Side chain substitutions in a minibinder against a DUF7344 protein

The target is a DUF7344 domain-containing protein from Halobacteriales.

Target sequence: MDRVMDILANRHRRLMVLSLKRGGVETETDLMFRSSGREEAEMALRHTHLPKLEEAGYIEWNRETGEVSKGSRFDEIEPILELIENHSDELPPGWP

Starting binder sequence: NLDSLERKVELYFILAIVLKKQIKENAAAGDKAATRSKTRAYRYLYRNGKRDEAEFKRRKAKQ

In silico complex, binder last:
Amino acid sequence: MDRVMDILANRHRRLMVLSLKRGGVETETDLMFRSSGREEAEMALRHTHLPKLEEAGYIEWNRETGEVSKGSRFDEIEPILELIENHSDELPPGWP
Amino acid sequence: NLDSLERKVELYFILAIVLKKQIKENAAAGDKAATRSKTRAYRYLYRNGKRDEAEFKRRKAKQ
């Protein structure tokens, strides 16, 4: 649970997994477009955020195709993501 | 770092607030199992939120 909170505390990681919950599959290209397209944001996505999510088992990341999908442990965060989505109008600014 | 800790504290309390609302709804509907399980989750989130808040305040005071 505490590790889950560490992972989801970052807004970029939280938005990525929320998108996966809805669509099931993403690409690096689409995720980078949502990260403003800035080189610094792309570097953080590729070198920090995707590796952290992959290491935790929350995503599967195919570096050859750029495909990102739900990992084997995604069910650990899904109930938390559902709470956030279902109460989005009650969250403070900057959330989800 | 200190900003990351503050964001984690926020997440714990946001989830606790959401669960507290659901507990009230489940109790009003007579769903005792959901009320009990969410009350346990609420207590866990609140305790850890308070723990991390205390740590944040300690680090802030040393700044």

All the structures and binding effects described here come from computation rather than measurement.

The first round makes Lys8His in the starting binder, our initial baseline. Lys8, on the binder's first helix, forms salt bridges with target Asp2 and Asp6 and rests against Met5. How would the variant fare?

Prediction: Likely far worse than the baseline. No reliable bound structure emerges, so the cause is uncertain, but a rigid, mostly neutral ring may fit this spot poorly.

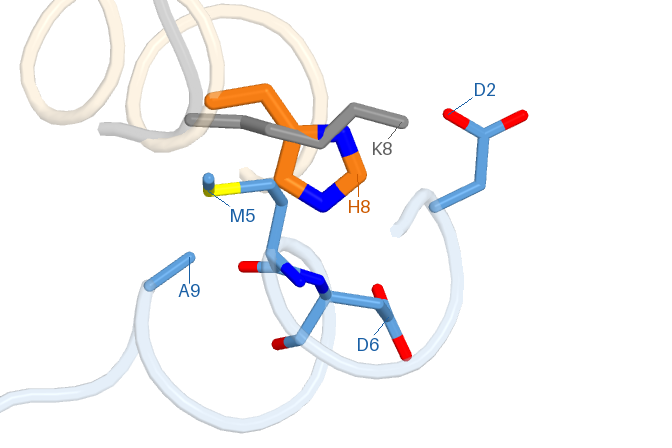
Lys8His beside target Asp2, Met5, Asp6 and Ala9, with the old side chain gray, the new one orange and target residues blue. Dashes in these pictures mark polar contacts in a single prediction; the text counts only contacts that most of the models share.

Farther along the same helix, binder Gln22 hydrogen-bonds to target His87. What happens to affinity when Gln22Lys is introduced?

Prediction: Affinity is expected to fall. The complex cannot be modelled with confidence, though a positive charge may be unwelcome beside the target's His87 and nonpolar Leu83.

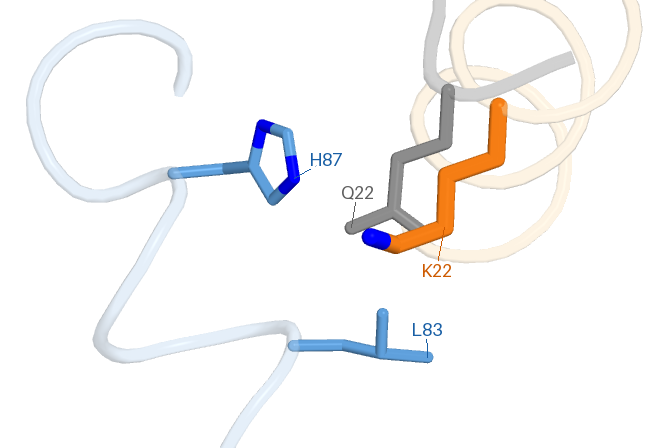
Gln22Lys with target Leu83 and His87.

Binder Glu10, also on the first helix, lies against target Trp95 and hydrogen-bonds to it. Does Glu10Asp make this a weaker binder?

Prediction: Yes, it is predicted to be weaker. The variant's placement is uncertain. Aspartate keeps the charge but is a carbon shorter, so it may struggle to reach the tryptophan.

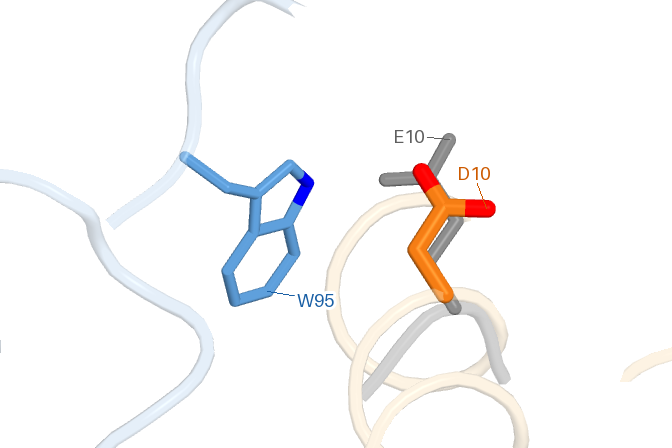
Glu10Asp with target Trp95.

On the binder's second helix, Tyr44 leans on target Met1. What is the expected affinity change for Tyr44Ile?

Prediction: None to speak of, and the baseline stays. Isoleucine only grazes Met1, and binder Gln22 loses its hydrogen bond to target His87. Neither that bond nor the tyrosine ring seems to contribute much.

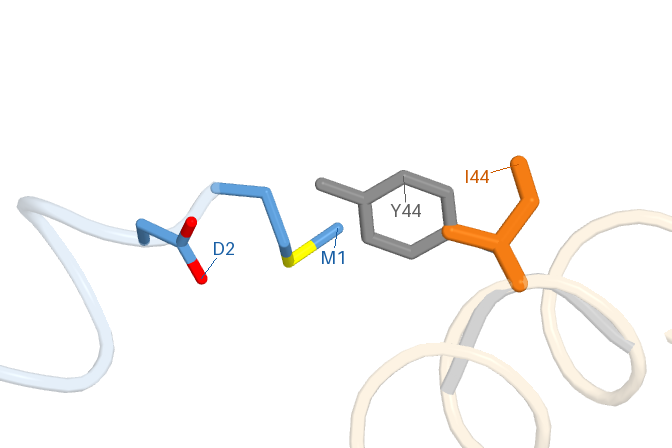
Tyr44Ile with target Met1 and Asp2.

Back on the first helix, binder Lys21 lies alongside target Glu90 in a salt bridge. Were the binder to carry Lys21Gln, how would it fare?

Prediction: Likely worse than the baseline. There is no dependable structure to inspect, but neutral glutamine cannot form a salt bridge, which plausibly accounts for the loss.

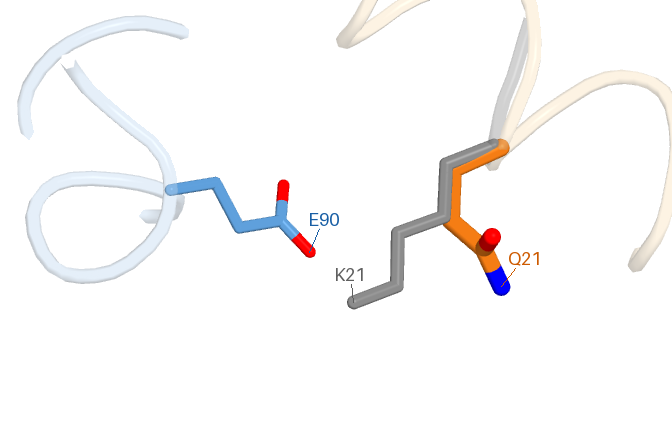
Lys21Gln with target Glu90.

Binder Arg51, on the second helix, makes a salt bridge with target Asp2. What happens to affinity when Arg51Glu reverses its charge?

Prediction: Computed affinity holds steady, and the substitution is not kept. Glutamate finds no lasting contact with the target, suggesting that this salt bridge is dispensable.

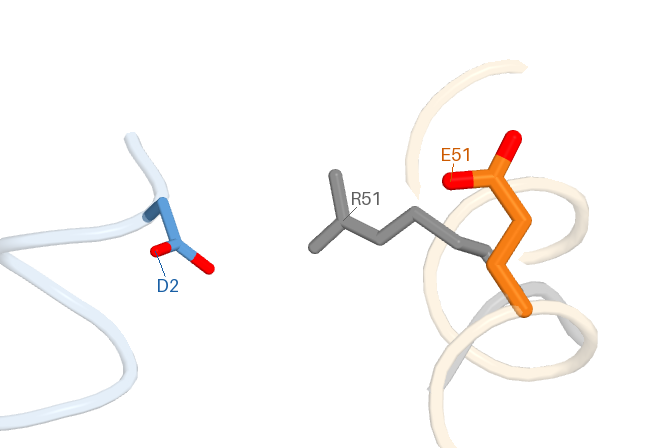
Arg51Glu with target Asp2.

Binder Arg7, on the first helix, rests against target Ala9. Does Arg7Gln weaken binding?

Prediction: No, predicted binding is far stronger, and this variant becomes the baseline. Gln7 keeps the Ala9 contact and hydrogen-bonds to target Arg14 and the backbone of Arg11. Binder Lys8 also reaches Ala9, while the bond from binder Gln22 to target His87 disappears. The old arginine was probably repelled by this positive stretch of the target, whereas a neutral amide can settle in and form hydrogen bonds.

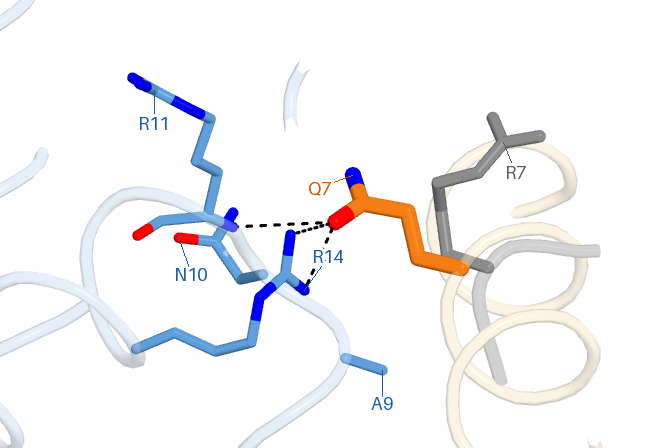
Arg7Gln with target Ala9, Asn10, Arg11 and Arg14.

A helical turn earlier, binder Ser4 just brushes target Ala9. What affinity change is expected for Ser4Ile?

Prediction: A large decrease, so serine stays. With no trustworthy bound structure, we can only infer that a branched, oily side chain suits this polar neighborhood badly.

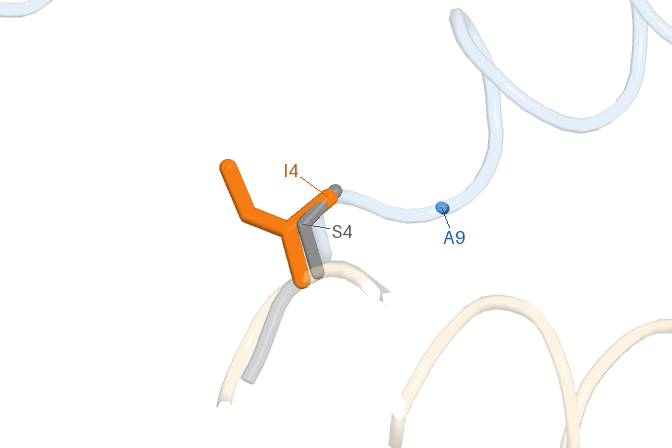
Ser4Ile with target Ala9.

Binder Glu10 still touches and hydrogen-bonds to target Trp95. How would a binder carrying Glu10Leu compare with the baseline?

Prediction: Likely worse. Leucine stays against Trp95 but cannot hydrogen-bond to it. Binder Gln7 also loses its bonds to target Arg11 and Arg14, and binder Lys8 leaves Ala9, although binder Gln22 regains its bond to His87. Together with the aspartate result, this suggests that the position needs both glutamate's reach and its polar tip.

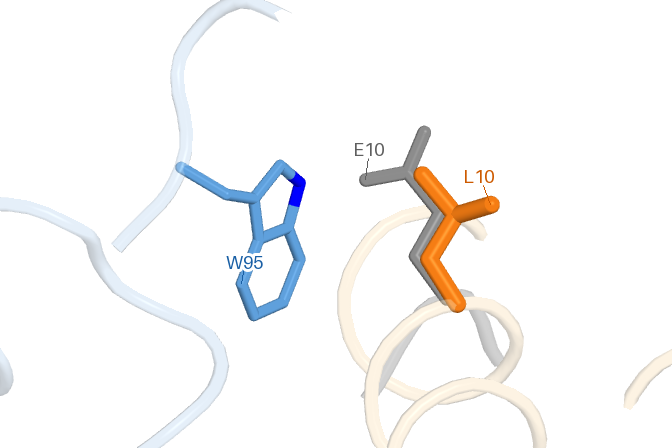
Glu10Leu with target Trp95.

This round makes Ser4Glu, replacing the binder serine that scarcely reaches target Ala9. What happens to affinity?

Prediction: Modelled affinity rises sharply, and Ser4Glu joins Arg7Gln in the baseline. Glu4 lies against target Ala9 and Asn10, hydrogen-bonds to Asn10 and forms a salt bridge with Arg13. Binder Gln7 now touches Asn10 too, while binder Val18 loses contact with target Leu83. A long, negative side chain appears to complement the target's cluster of arginines.

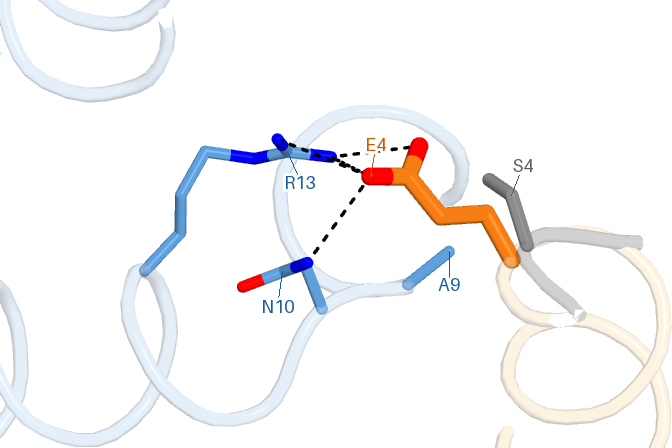
Ser4Glu with target Ala9, Asn10 and Arg13.

Glu4Asn replaces that same binder glutamate, which engages target Ala9, Asn10 and Arg13. Is the result a weaker binder?

Prediction: Yes, it is computed to be far weaker, so Glu4 stays. Asparagine keeps a hydrogen bond to Asn10 but loses the salt bridge and the close packing, and binder Gln7 slips off Asn10. The hydrogen bond alone seems a poor substitute for charge and length.

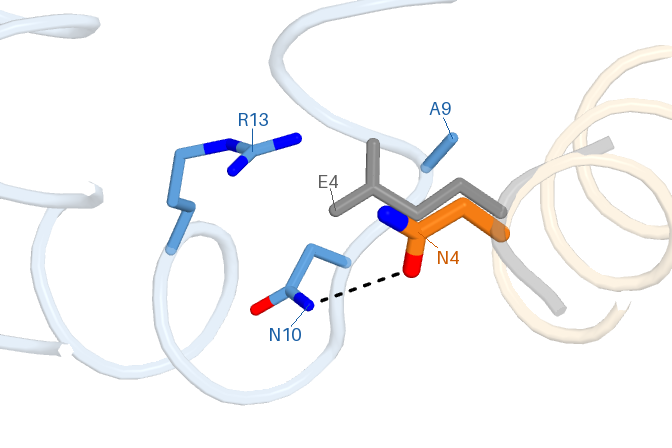
Glu4Asn with target Ala9, Asn10 and Arg13.

This round pairs Ile14Phe with Gln22Leu, both on the binder's first helix. Ile14 sits against target Pro92 and Trp95, while Gln22 now only skims target Leu83 and His87. What is the expected affinity change?

Prediction: An increase, and both substitutions enter the baseline. Phe14 takes different partners, nestling among target Leu83, Ile84, His87, Glu90 and Leu91, while Leu22 remains at the fringe. Binder Glu10 gains contact with target Pro92 and binder Ile17 with Glu90, and binder Tyr12 loses its hydrogen bond to target Asp2. The ring plausibly suits that largely nonpolar patch, but this round cannot separate the effects of the two substitutions.

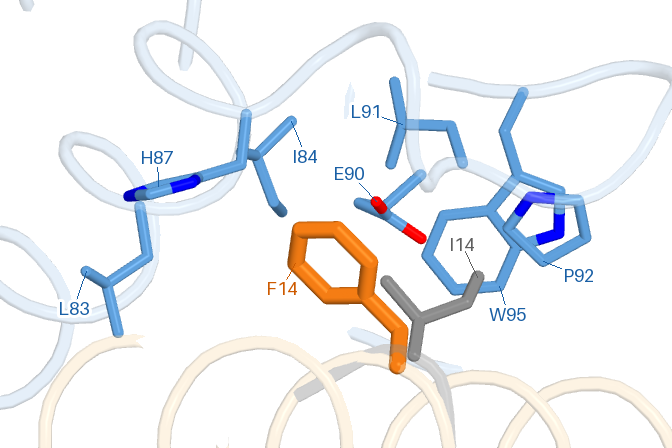
Ile14Phe with target Leu83, Ile84, His87, Glu90, Leu91, Pro92 and Trp95.

Binder Phe14 now occupies the target patch running from Leu83 to Leu91. Were it replaced through Phe14Asp, how would the binder fare?

Prediction: Likely far worse than the baseline. Aspartate leaves that patch for target Pro92 and Trp95, hydrogen-bonding to the latter. Among other shifts, binder Gln7 loses its contacts with target Ala9 and Arg14. A small charged group probably cannot replace the ring's hydrophobic packing, and target Glu90 may repel it.

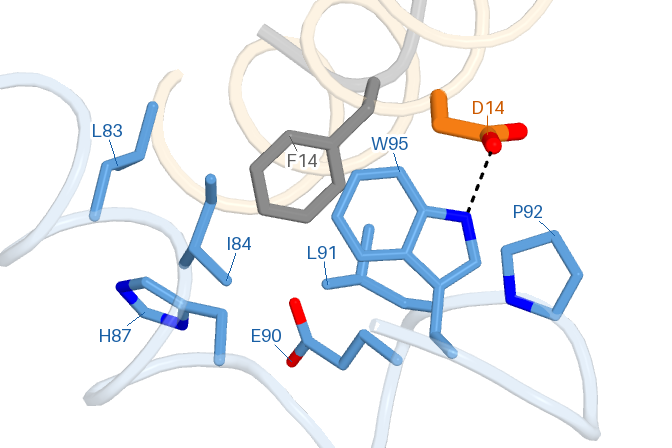
Phe14Asp with target Leu83, Ile84, His87, Glu90, Leu91, Pro92 and Trp95.

Binder Tyr12, midway along the first helix, presses against target Met5. What does Tyr12Ala do to affinity?

Prediction: Predicted affinity stays about level, and the baseline keeps its tyrosine. Alanine hardly reaches Met5, but binder Leu45 comes into contact with that methionine and may compensate.

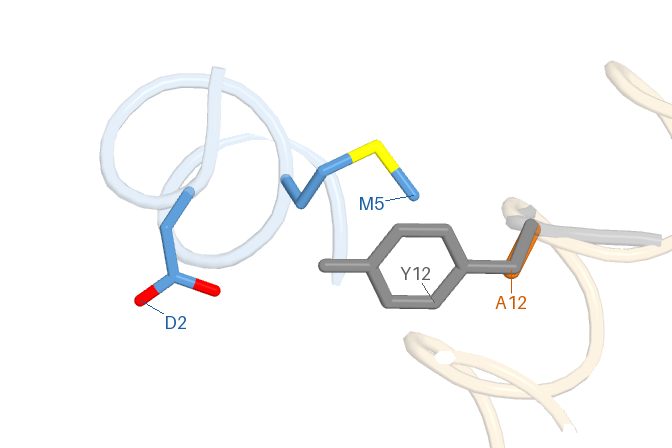
Tyr12Ala with target Asp2 and Met5.

Tyr12Val replaces the same binder tyrosine next to target Met5. Does it weaken binding?

Prediction: Yes, binding is expected to weaken. Valine still contacts Met5, so the contacts do not explain the loss. One possibility is that valine, which branches close to the backbone, suits the helix less well than alanine or tyrosine.

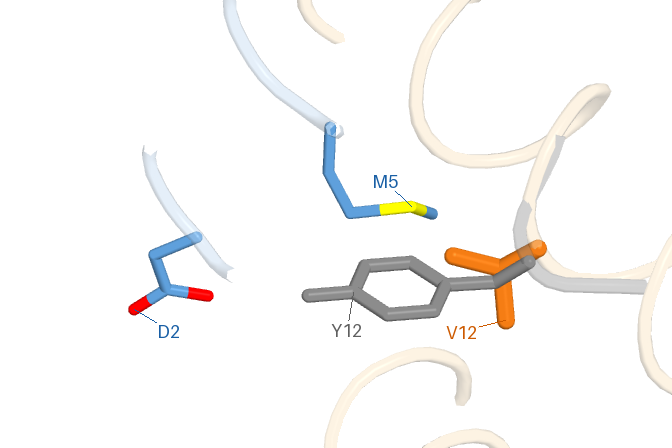
Tyr12Val with target Asp2 and Met5.

In the baseline, binder Lys8 forms salt bridges with target Asp2 and Asp6 and touches Met5 and Ala9. What affinity change is expected for Lys8Ile?

Prediction: Little or none, and lysine stays. Isoleucine gives up the salt bridges but keeps the Met5 and Ala9 contacts. Binder Glu4 lets go of target Asn10, and binder Gln7 moves its backbone hydrogen bond from target Arg11 to Ala9. Nonpolar packing may be enough here, which suggests that histidine's earlier penalty, on a different baseline, involves more than lost charge.

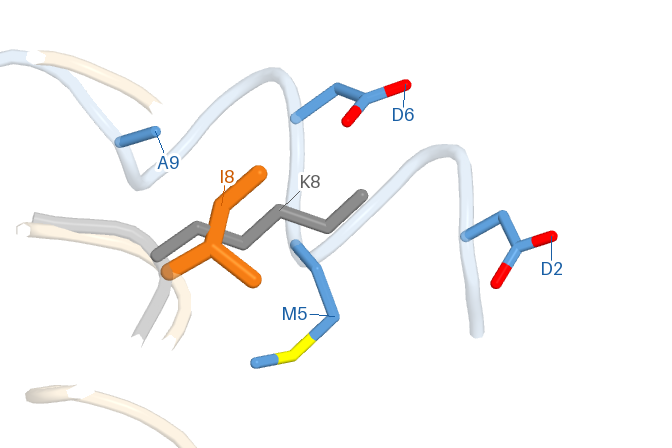
Lys8Ile with target Asp2, Met5, Asp6 and Ala9.

Binder Leu22 makes only glancing contact with target Leu83 and His87. How would the binder fare with Leu22Phe?

Prediction: Likely on par with the baseline, which keeps leucine. The ring sits more closely against both residues, but binder Leu15 loses its contact with Leu83, so gain and loss may cancel.

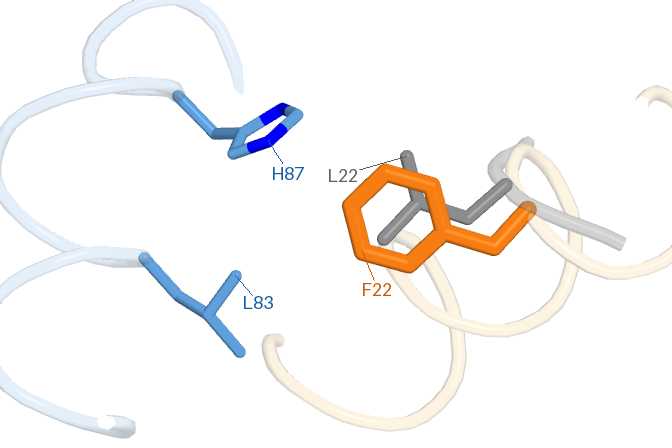
Leu22Phe with target Leu83 and His87.

On the second helix, binder Tyr44 still rests on target Met1. What happens to affinity with Tyr44Thr?

Prediction: Computed affinity is essentially unchanged, and tyrosine stays. Threonine makes no consistent target contact, while binder Lys8 shifts its packing from target Ala9 to Asp6. As with isoleucine at position 44, the Met1 contact looks expendable.

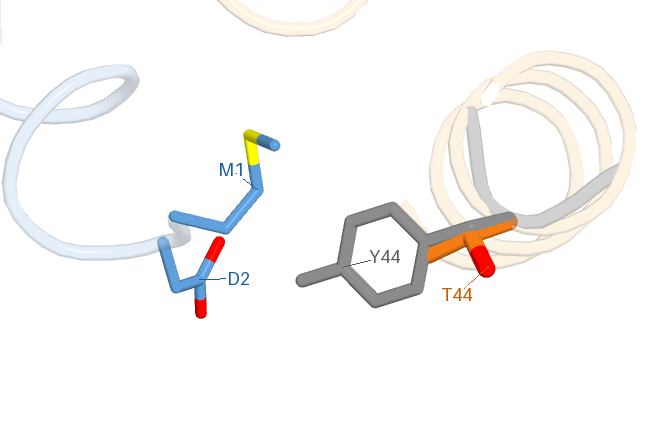
Tyr44Thr with target Met1 and Asp2.

The best design overall carries Ser4Glu, Arg7Gln, Ile14Phe and Gln22Leu. Its interface is modelled with confidence, and it is predicted to bind far better than the starting binder.

Final binder sequence: NLDELEQKVELYFFLAIVLKKLIKENAAAGDKAATRSKTRAYRYLYRNGKRDEAEFKRRKAKQ

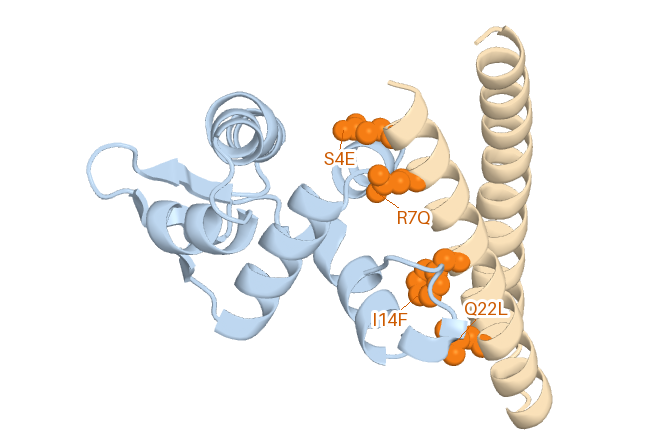
The final complex, with the target pale blue, the binder pale orange and the side chains that differ from the start as orange spheres.

Against this target, the predictions favor an interface carried by the binder's first helix. Facing the target's arginine-rich stretch, they favor a long acidic side chain at binder position 4 and a neutral amide at 7. Farther along, they favor glutamate at 10 for target Trp95, lysine at 21 for target Glu90, and a large hydrophobic group at 14, where phenylalanine comes paired with leucine at 22. Position 8 accepts lysine or isoleucine against target Met5 and Ala9. Binder Leu11, Leu15, Ile17 and Val18 add nonpolar contacts, though no round tests them, while positions 44 and 51 tolerate the substitutions tried.

The predictions argue against isoleucine or asparagine at binder position 4, arginine at 7, histidine at 8, aspartate or leucine at 10, valine at 12, aspartate at 14, glutamine at 21 and lysine at 22.